The surface this antibody Fv covered was a largely helical face of a bacterial winged helix-turn-helix domain-containing protein, together with the protein's N-terminal tail and a nearby loop. Both the structures and the effects of the edits came from computation, not from experiment.

Target sequence: MDLTYMEYELLRYFIEHQGRVWSREQLLAKVWGYDYFGGARTVDVHVRRLRAKLGGERASWITTVRSVGYRFG

Starting Fv, numbered sequentially along each chain: VH: QVQLQESGPGLVKPSETLSVTCTVSGGSISSLSVNWGWIRQPPGKGLEWIGSILLGGLIDYNPSLKSRVTISVDTSKNQFSLKLSSVTAADTAVYYCARIKKLSAGGNRGSSVLAIDHWGQGTLVTVSS VL: DIQMTQSPSTLSASVGDSVTITCRASQSVDSFLAWYQQKPGKAPKLLIYKASSLFSGVPSRFSGSGSGTEFTLTISSLQPDDFATYYCQQVYSLALTFGQGTKLEIK

Co-folded model of the target and the binder:
């Protein structure tokens, strides 16, 4: 599935914190770090890529919580 | 301290299946904080990644080998294994198991990367008729 | 996949010299690059990760630099123990790829 490191790190963070809803800003700070200069859209791009690479039923492991962010499980 | 030890038959006939097992001591292979991998090196040649076990069970393979390779995990024995089918002389190599760990660079920021911080000693597998 | 190319393939030097080994990636790998040392009959050992961070226990005469597509490993004041083969490796993609190696030989 050829993950990049940041896709791997996002997935790892989600697995470690199952069931919790995270805003894009929270995920950016926790996964990319406090000093990352990219915008919150970075999270959306990586979630899209990660879902595509997980594929099938695994892609549904990451739930979009509309107007809030994302949840694993 | 983690230790990795490869074991398996050192001689395999062409067209058969090569099999190597890595036994891990000093740490659990089920840990989410570490990943595990297989790398091979033909005699006198460079290093080639074969595949990895990520996040306690997600298996990823080198696309060039994917059709012939299977990696499996036995958590009860703290072991992971490599099988490579339909071997030829080109598969003669030293096979290494490895620990792939997240390492921090520059404090508590998101300055981390994966790296292979421990390698097994390697086992030579020769494909010969 | 991401191709890693090292130069030179072989390097001859004397104890006390300073040498530089270059690694080039076929596409940007940001700073997600590691360097390994391998002696004959032994497994590789990690020297440098994240392009420039020294792994625990590695002498300070080893240093790494670069980002994007161009990286260097520098060994200052070569010791007898430093004559070995060196590999770079990208970890930007978890489909890991290595350079072909640079053999550092005693002159």
């Amino acid at each position: 599935m050829d993950l990049t490191y940041m896709e791997y790190e996002l997935l790892r963070y989600f697995i470690e914190h199952q069931g919790r809803v995270w805003s894009r800003e929270q995920l950016l700070a926790k996964v990319w770090g406090y000093d990352y200069f990219g915008g919150a859209r970075t999270v959306d791009v990586h979630v899209r890529r990660l879902r595509a690479k997980l594929g099938g039923e695994r892609a549904s492991w990451i739930t979009t919580v509309r107007s809030v962010g994302y949840r694993f499980g | 301290q983690v230790q990795l030890q490869e074991s398996g038959p050192g001689l395999v006939k062409p067209s058969e299946t090569l099999s190597v097992t890595c036994t891990v001591s000093g740490g659990s292979i089920s840990s989410l904080s570490v990943n595990w991998g297989w790398i091979r090196q033909p005699p006198g040649k460079g290093l080639e990644w074969i595949g990895s076990i990520l996040l306690g069970g997600l298996i990823d393979y080198n696309p060039s080998l994917k059709s012939r390779v299977t990696i499996s995990v036995d958590t009860s024995k703290n072991q992971f294994s490599l099988k490579l089918s339909s071997v030829t002389a080109a598969d003669t190599a030293v096979y290494y198991c490895a620990r792939i760990k997240k390492l921090s660079a520059g404090g508590n920021r998101g300055s981390s990367v994966l790296a292979i911080d421990h390698w097994g000693q390697g086992t030579l597998v020769t494909v010969s008729s | 996949d991401i191709q890693m190319t090292q130069s030179p393939s072989t390097l001859s030097a004397s104890v006390g010299d300073s040498v530089t080994i270059t690694c080039r990636a076929s596409q940007s790998v940001d700073s997600f690059l590691a360097w390994y040392q391998q002696k004959p009959g032994k497994a590789p050992k990690l020297l440098i990760y994240k392009a420039s961070s020294l792994f625990s226990g590695v002498p300070s005469r080893f240093s790494g630099s670069g980002s994007g597509t161009e990286f260097t490993l520098t060994i200052s004041s070569l010791q007898p123990d430093d004559f070995a083969t060196y590999y770079c490796q990208q970890v930007y993609s978890l489909a890991l790829t290595f350079g072909q190696g640079t053999k550092l030989e005693i002159k």

At the outset, target Y8 lay among VH N35, L55 and L114 and VL L94, while target Y5 met VH L114 and VL F32. VL CDR3 and VH D60 hydrogen bonded to the backbone of the target's N-terminal stretch, and VH K102 paired with target E9. Each round edited the incumbent, meaning the best design so far, and was compared with it.

Round 1 combined VH N35A and S112F, and interaction with the target was predicted to be disfavoured. N35 had hydrogen bonded to target Y8 and rested against it, whereas alanine made no lasting contact. In CDR3, phenylalanine only grazed target Y5, as serine had. The lost bond looked the likelier cause, though the edits were not separated.

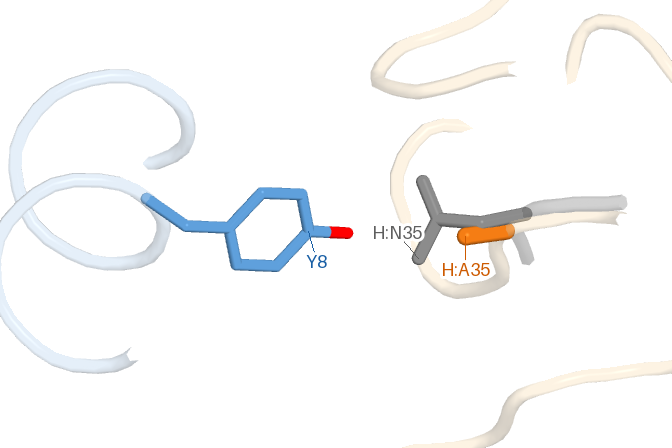
VH N35A beside target Y8, with the old side chain gray, the new one orange and target residues blue. In every panel, a dashed line is a polar contact in that particular model; the text counts only contacts that most of the models share.

Round 2 tried VH L58W, and this variant was expected to lose affinity. The CDR2 leucine had contacted only target M1, while tryptophan also reached target I15, R58 and W61. The extra contact did not explain the result, although a large, rigid ring may have fitted awkwardly here.

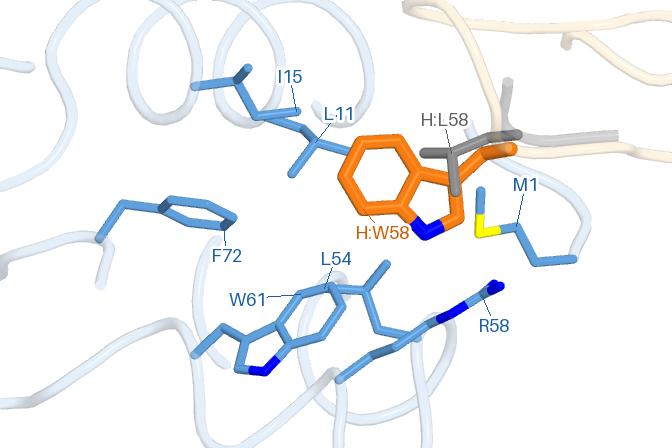
VH L58W with target M1, I15, L54, R58 and W61.

Round 3 paired VH G56M with R109A, which was computed to be beneficial for binding. G56 in CDR2 had made no stable contact, but methionine lay against target I15 and W61, a nonpolar patch suited to a flexible, greasy side chain. In CDR3, R109 had leaned on target D35, and alanine settled against target V31 instead. VH L58 also reached target R58, and VH N108 bonded to target D35. The edits shared the credit, and both were carried forward.

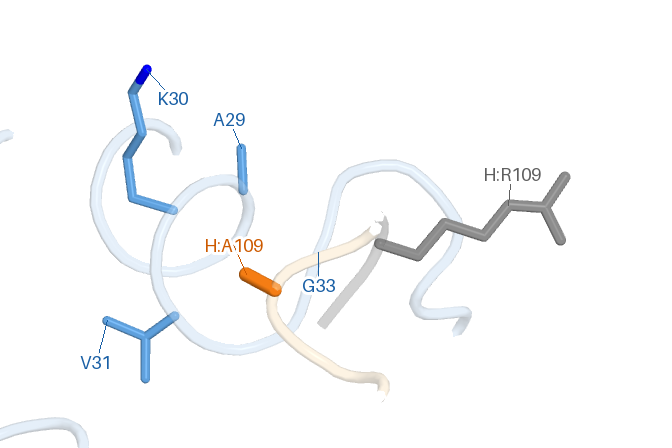
VH R109A near target K30, V31 and G33, with the old binder laid onto the new pose.

Round 4 tested VH L58T, and the binder bearing it underperformed the incumbent by a wide predicted margin. By now the leucine was nestled among target M1, L54, R58 and W61. Threonine, shorter and more polar, merely brushed M1, and VH D60 lost its bond to that residue's backbone. I inferred that this pocket needed nonpolar bulk of about leucine's size.

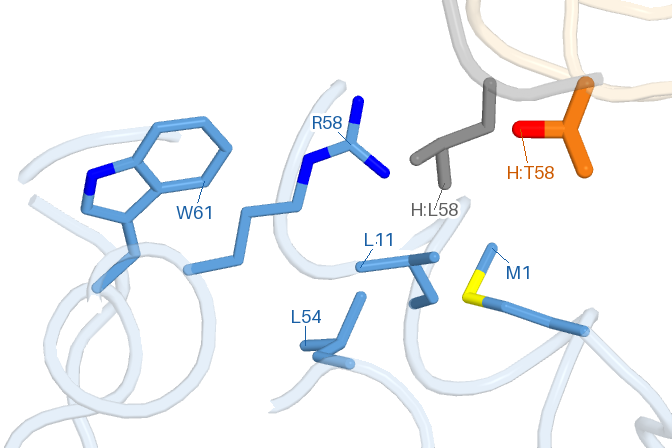
VH L58T with target M1, L54, R58 and W61.

Round 5 brought VH G110R and S112A, with which the binder was predicted to rank alongside the incumbent. G110 had made a backbone-to-backbone hydrogen bond with target W32. Arginine still bonded to that backbone, lay against target M6, W32 and Y36, and formed a salt bridge with target D35. Position 112 stayed at the fringe of target Y5. VH N108 lost its bond to D35, so gains and losses may have cancelled. Neither edit was kept.

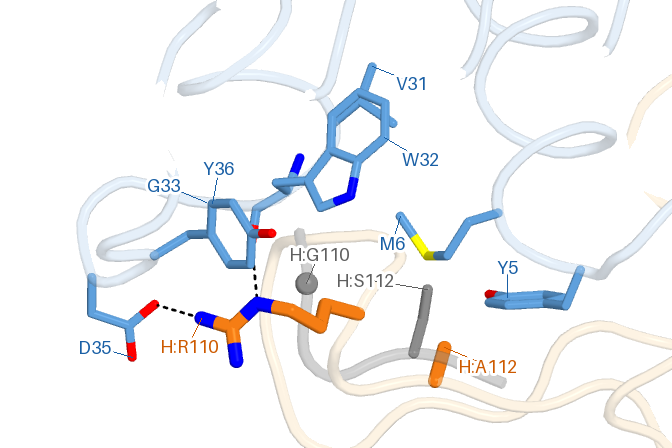
VH G110R and S112A with target Y5, M6, W32, D35 and Y36.

Round 6 introduced VH A109W and VL Y92H, under which the modelled interaction was disfavoured. Alanine had sat against target V31, but tryptophan only skimmed target K30, G33 and Y34, and the flanking VH N108 and G110 lost their hydrogen bonds. Histidine preserved the backbone bond to target Y5 but gave up tyrosine's contact with target T4. Either change could have been responsible.

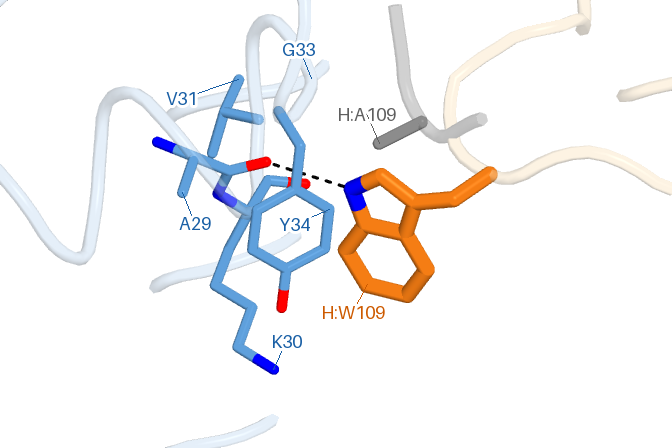
VH A109W with target K30, V31, G33 and Y34.

Round 7 combined VH L32D and L54W, and the variant was predicted to lose a great deal of affinity. L32 in CDR1 had lightly touched target Y8, R12, I15 and E16, and aspartate held none of them. Tryptophan met target Y8 as leucine had, but VH L55 came away from target L11 and I15, and VH M56 from target W61. The bulky ring may have pushed CDR2 off its hydrophobic patch, though the aspartate could also have contributed.

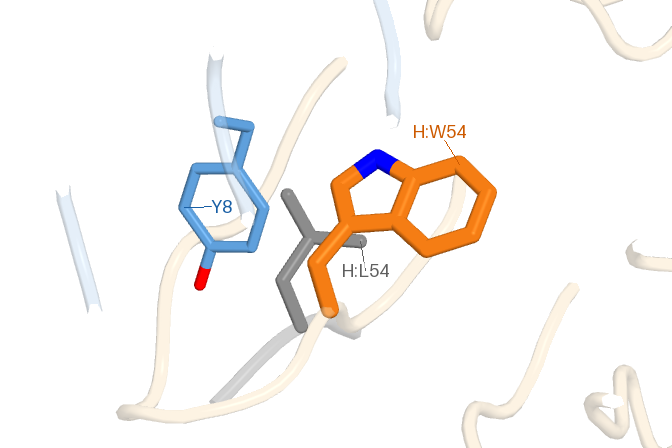
VH L54W beside target Y8, with the old binder laid onto the new pose.

Round 8 tried VH L32E, which came out neutral for predicted binding. Leucine's glancing contacts gave way to a backbone hydrogen bond with target R12, and no salt bridge formed. The site thus tolerated an acid, which pointed towards L54W in round 7, although aspartate and glutamate need not behave alike. Leucine stayed.

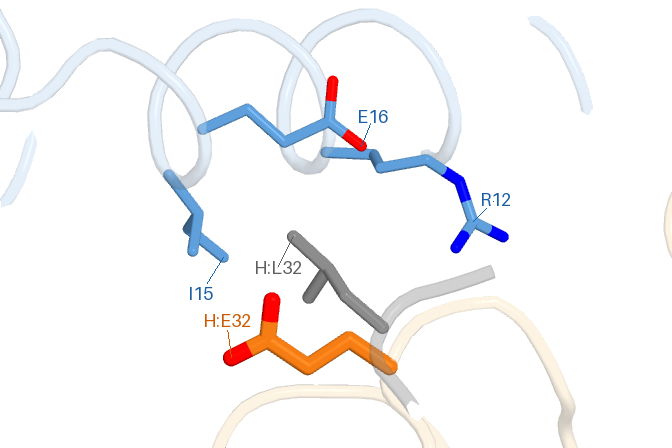
VH L32E with target R12, I15 and E16.

Round 9 made VH L58E, and the binder fell far short of the incumbent in the predictions. Glutamate formed a salt bridge with target R58 and still met target M1, but gave up leucine's contacts with target L54 and W61. Burying a carboxylate strips away its water, and the ion pair apparently could not repay that and the lost hydrophobic contact.

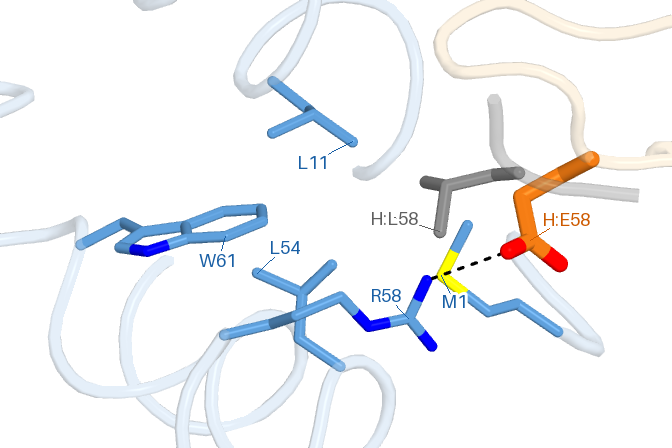
VH L58E with target M1, L54, R58 and W61.

Round 10 paired VH I59A with K102R, and the binder was expected to rank above the incumbent. In CDR3, arginine kept lysine's salt bridge to target E9 and added contact with target R12 despite their like charges. Flat guanidinium groups can stack, which may have helped. In CDR2, isoleucine had made no consistent contact, and alanine only brushed target M1. VH N108 and G110 lost their bonds to target D35 and W32, but the pair was carried forward, with the credit unresolved.

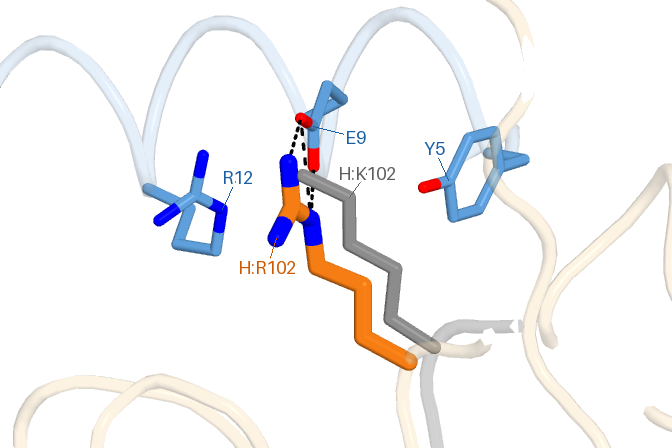
VH K102R with target Y5, E9 and R12.

Round 11 tested VH V113T, under which interaction with the target was predicted to be favoured. Valine and threonine are similar in shape, and both only grazed target Y5, so the contacts offered no explanation. The hydroxyl may have suited the solvent or the conformation of CDR3 better. The edit joined the incumbent.

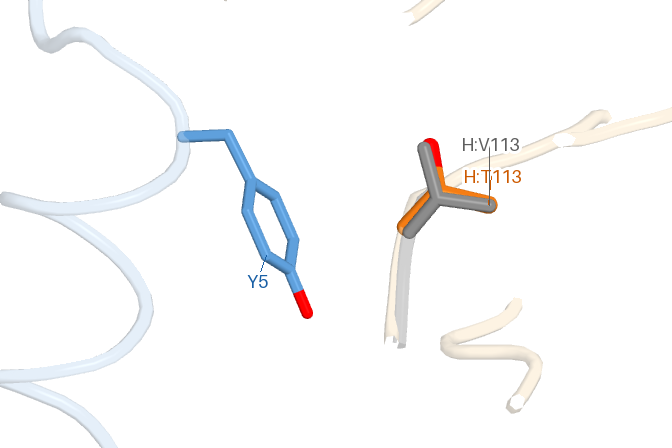
VH V113T near target Y5.

Round 12 made VH N35G, and the variant was computed to lose affinity. Like alanine in round 1, glycine gave up both the hydrogen bond and the close contact with target Y8. VH M56 also slipped off target W61, and VH L58 off target L54. With no accompanying edit, this was better evidence that the CDR1 asparagine helped seat the binder on Y8.

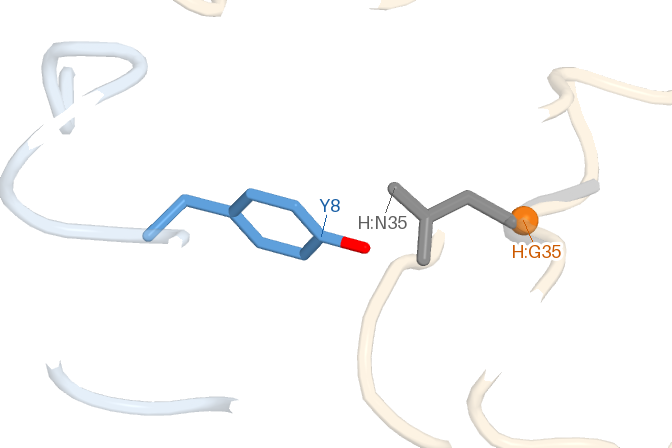
VH N35G beside target Y8.

Round 13 combined VH G110S and VL L94F, a pair predicted to be detrimental to binding. G110, by then bonded to the backbone of target V31, became a serine bonded to that of target W32. Phenylalanine retained the backbone bond to target L3 and the contacts with L3 and Y8, but lost leucine's contact with target Y5. VH D60 also released target M1. The cost could not be assigned to either edit alone.

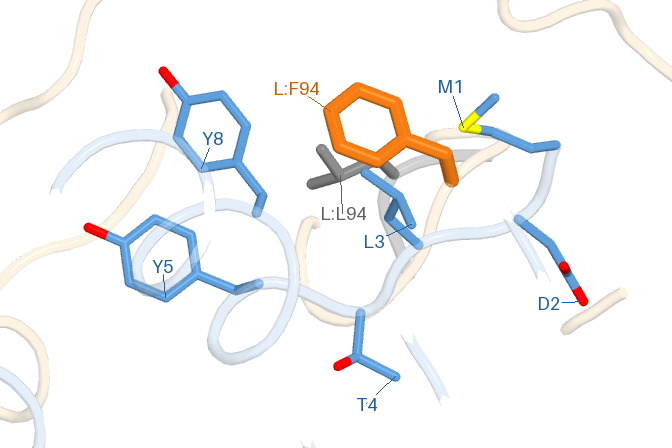
VL L94F with target L3, T4, Y5 and Y8.

Round 14 tried VL L94F with VL A95L, and the binder was predicted to underperform the incumbent. This time phenylalanine kept all of leucine's partners and added target T4, while the new L95 reached target D2, which alanine had not. Further away, VH L58 lost target L54. The local contacts did not explain the drop, but L94F had now appeared in two poorer designs, hinting that the ring fitted less well than leucine.

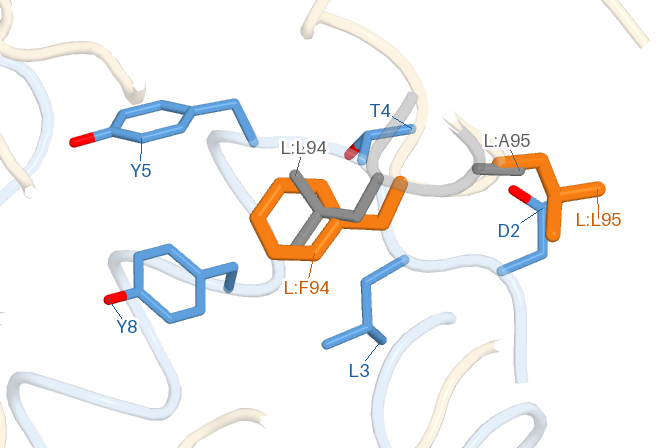
VL L94F and A95L with target D2, L3, T4, Y5 and Y8.

Round 15 paired VL F32L with A95L, and the binder ranked level with the incumbent in the predictions. Leucine in CDR1 lay against target Y5 as phenylalanine had, so an aromatic ring seemed unnecessary there. L95 again met target D2. Unless the two edits offset each other, A95L was harmless, which strengthened the suspicion of L94F. Neither edit was adopted.

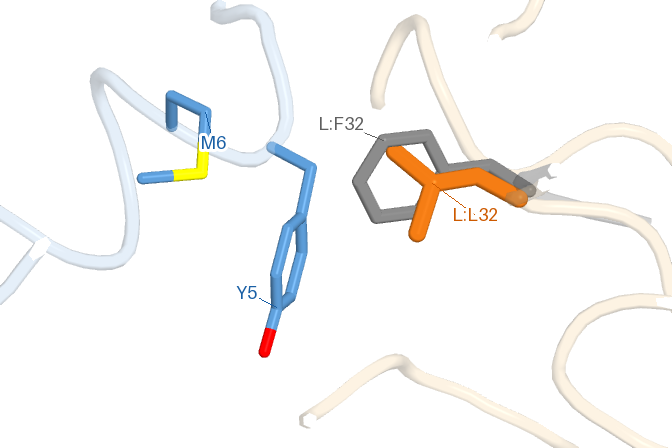
VL F32L with target Y5 and M6.

Round 16 made VH N108D, and the computed interaction was essentially unaffected. Neither asparagine nor aspartate kept any regular contact with the target, so the added charge presumably sat in solvent. The incumbent stayed.

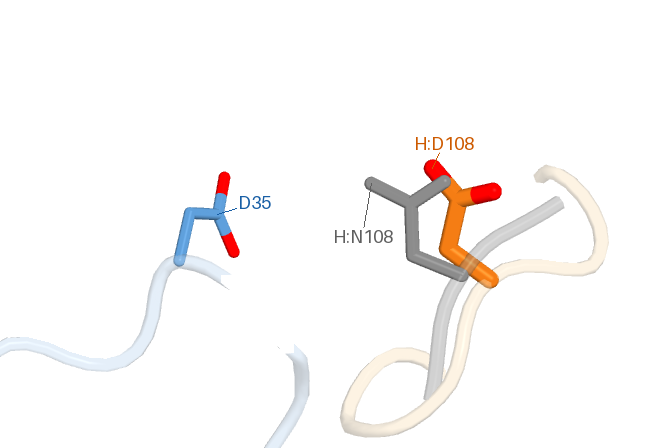
VH N108D near target D35.

The best design overall was the one from round 11, carrying VH G56M, I59A, K102R, R109A and V113T with VL unchanged. It had a confidently modelled interface and was predicted to bind far better than the starting Fv.

Its sequence: VH: QVQLQESGPGLVKPSETLSVTCTVSGGSISSLSVNWGWIRQPPGKGLEWIGSILLMGLADYNPSLKSRVTISVDTSKNQFSLKLSSVTAADTAVYYCARIKRLSAGGNAGSSTLAIDHWGQGTLVTVSS VL: DIQMTQSPSTLSASVGDSVTITCRASQSVDSFLAWYQQKPGKAPKLLIYKASSLFSGVPSRFSGSGSGTEFTLTISSLQPDDFATYYCQQVYSLALTFGQGTKLEIK

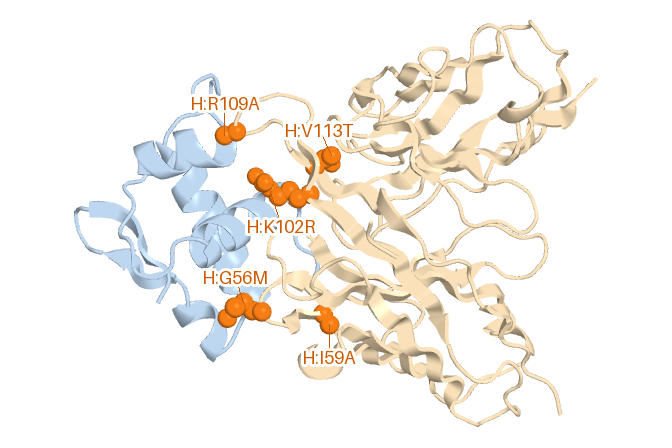
The whole final complex, with the target pale blue, the binder pale orange and side chains that differ from the start as orange spheres.

What the predictions favoured on this target was well-fitted hydrophobic contact around a few polar anchors. The pocket formed by target M1, L54, R58 and W61 preferred leucine at VH 58 over tryptophan and, much more strongly, over threonine or glutamate. Beside it, VH L55 and M56 covered target L11, I15 and W61. Target Y8 called for a hydrogen-bonding partner, VH N35, and shared the leucines VH L114 and VL L94 with target Y5. VL Y92, VL L94 and VH D60 held the target's N-terminal backbone.

The best design also offered arginine at VH 102 to target E9 and R12 and a small residue at VH 109, though both arrived in paired edits, and threonine at VH 113, whose benefit went unexplained. VH 32, VH 108 and VL 32 tolerated some change. The predictions argued against trimming VH N35 or trading hydrophobic contact for a salt bridge, and more tentatively against large rings at VH 54, VH 109 and VL 94. Simply touching more of the target was not enough to improve predicted binding.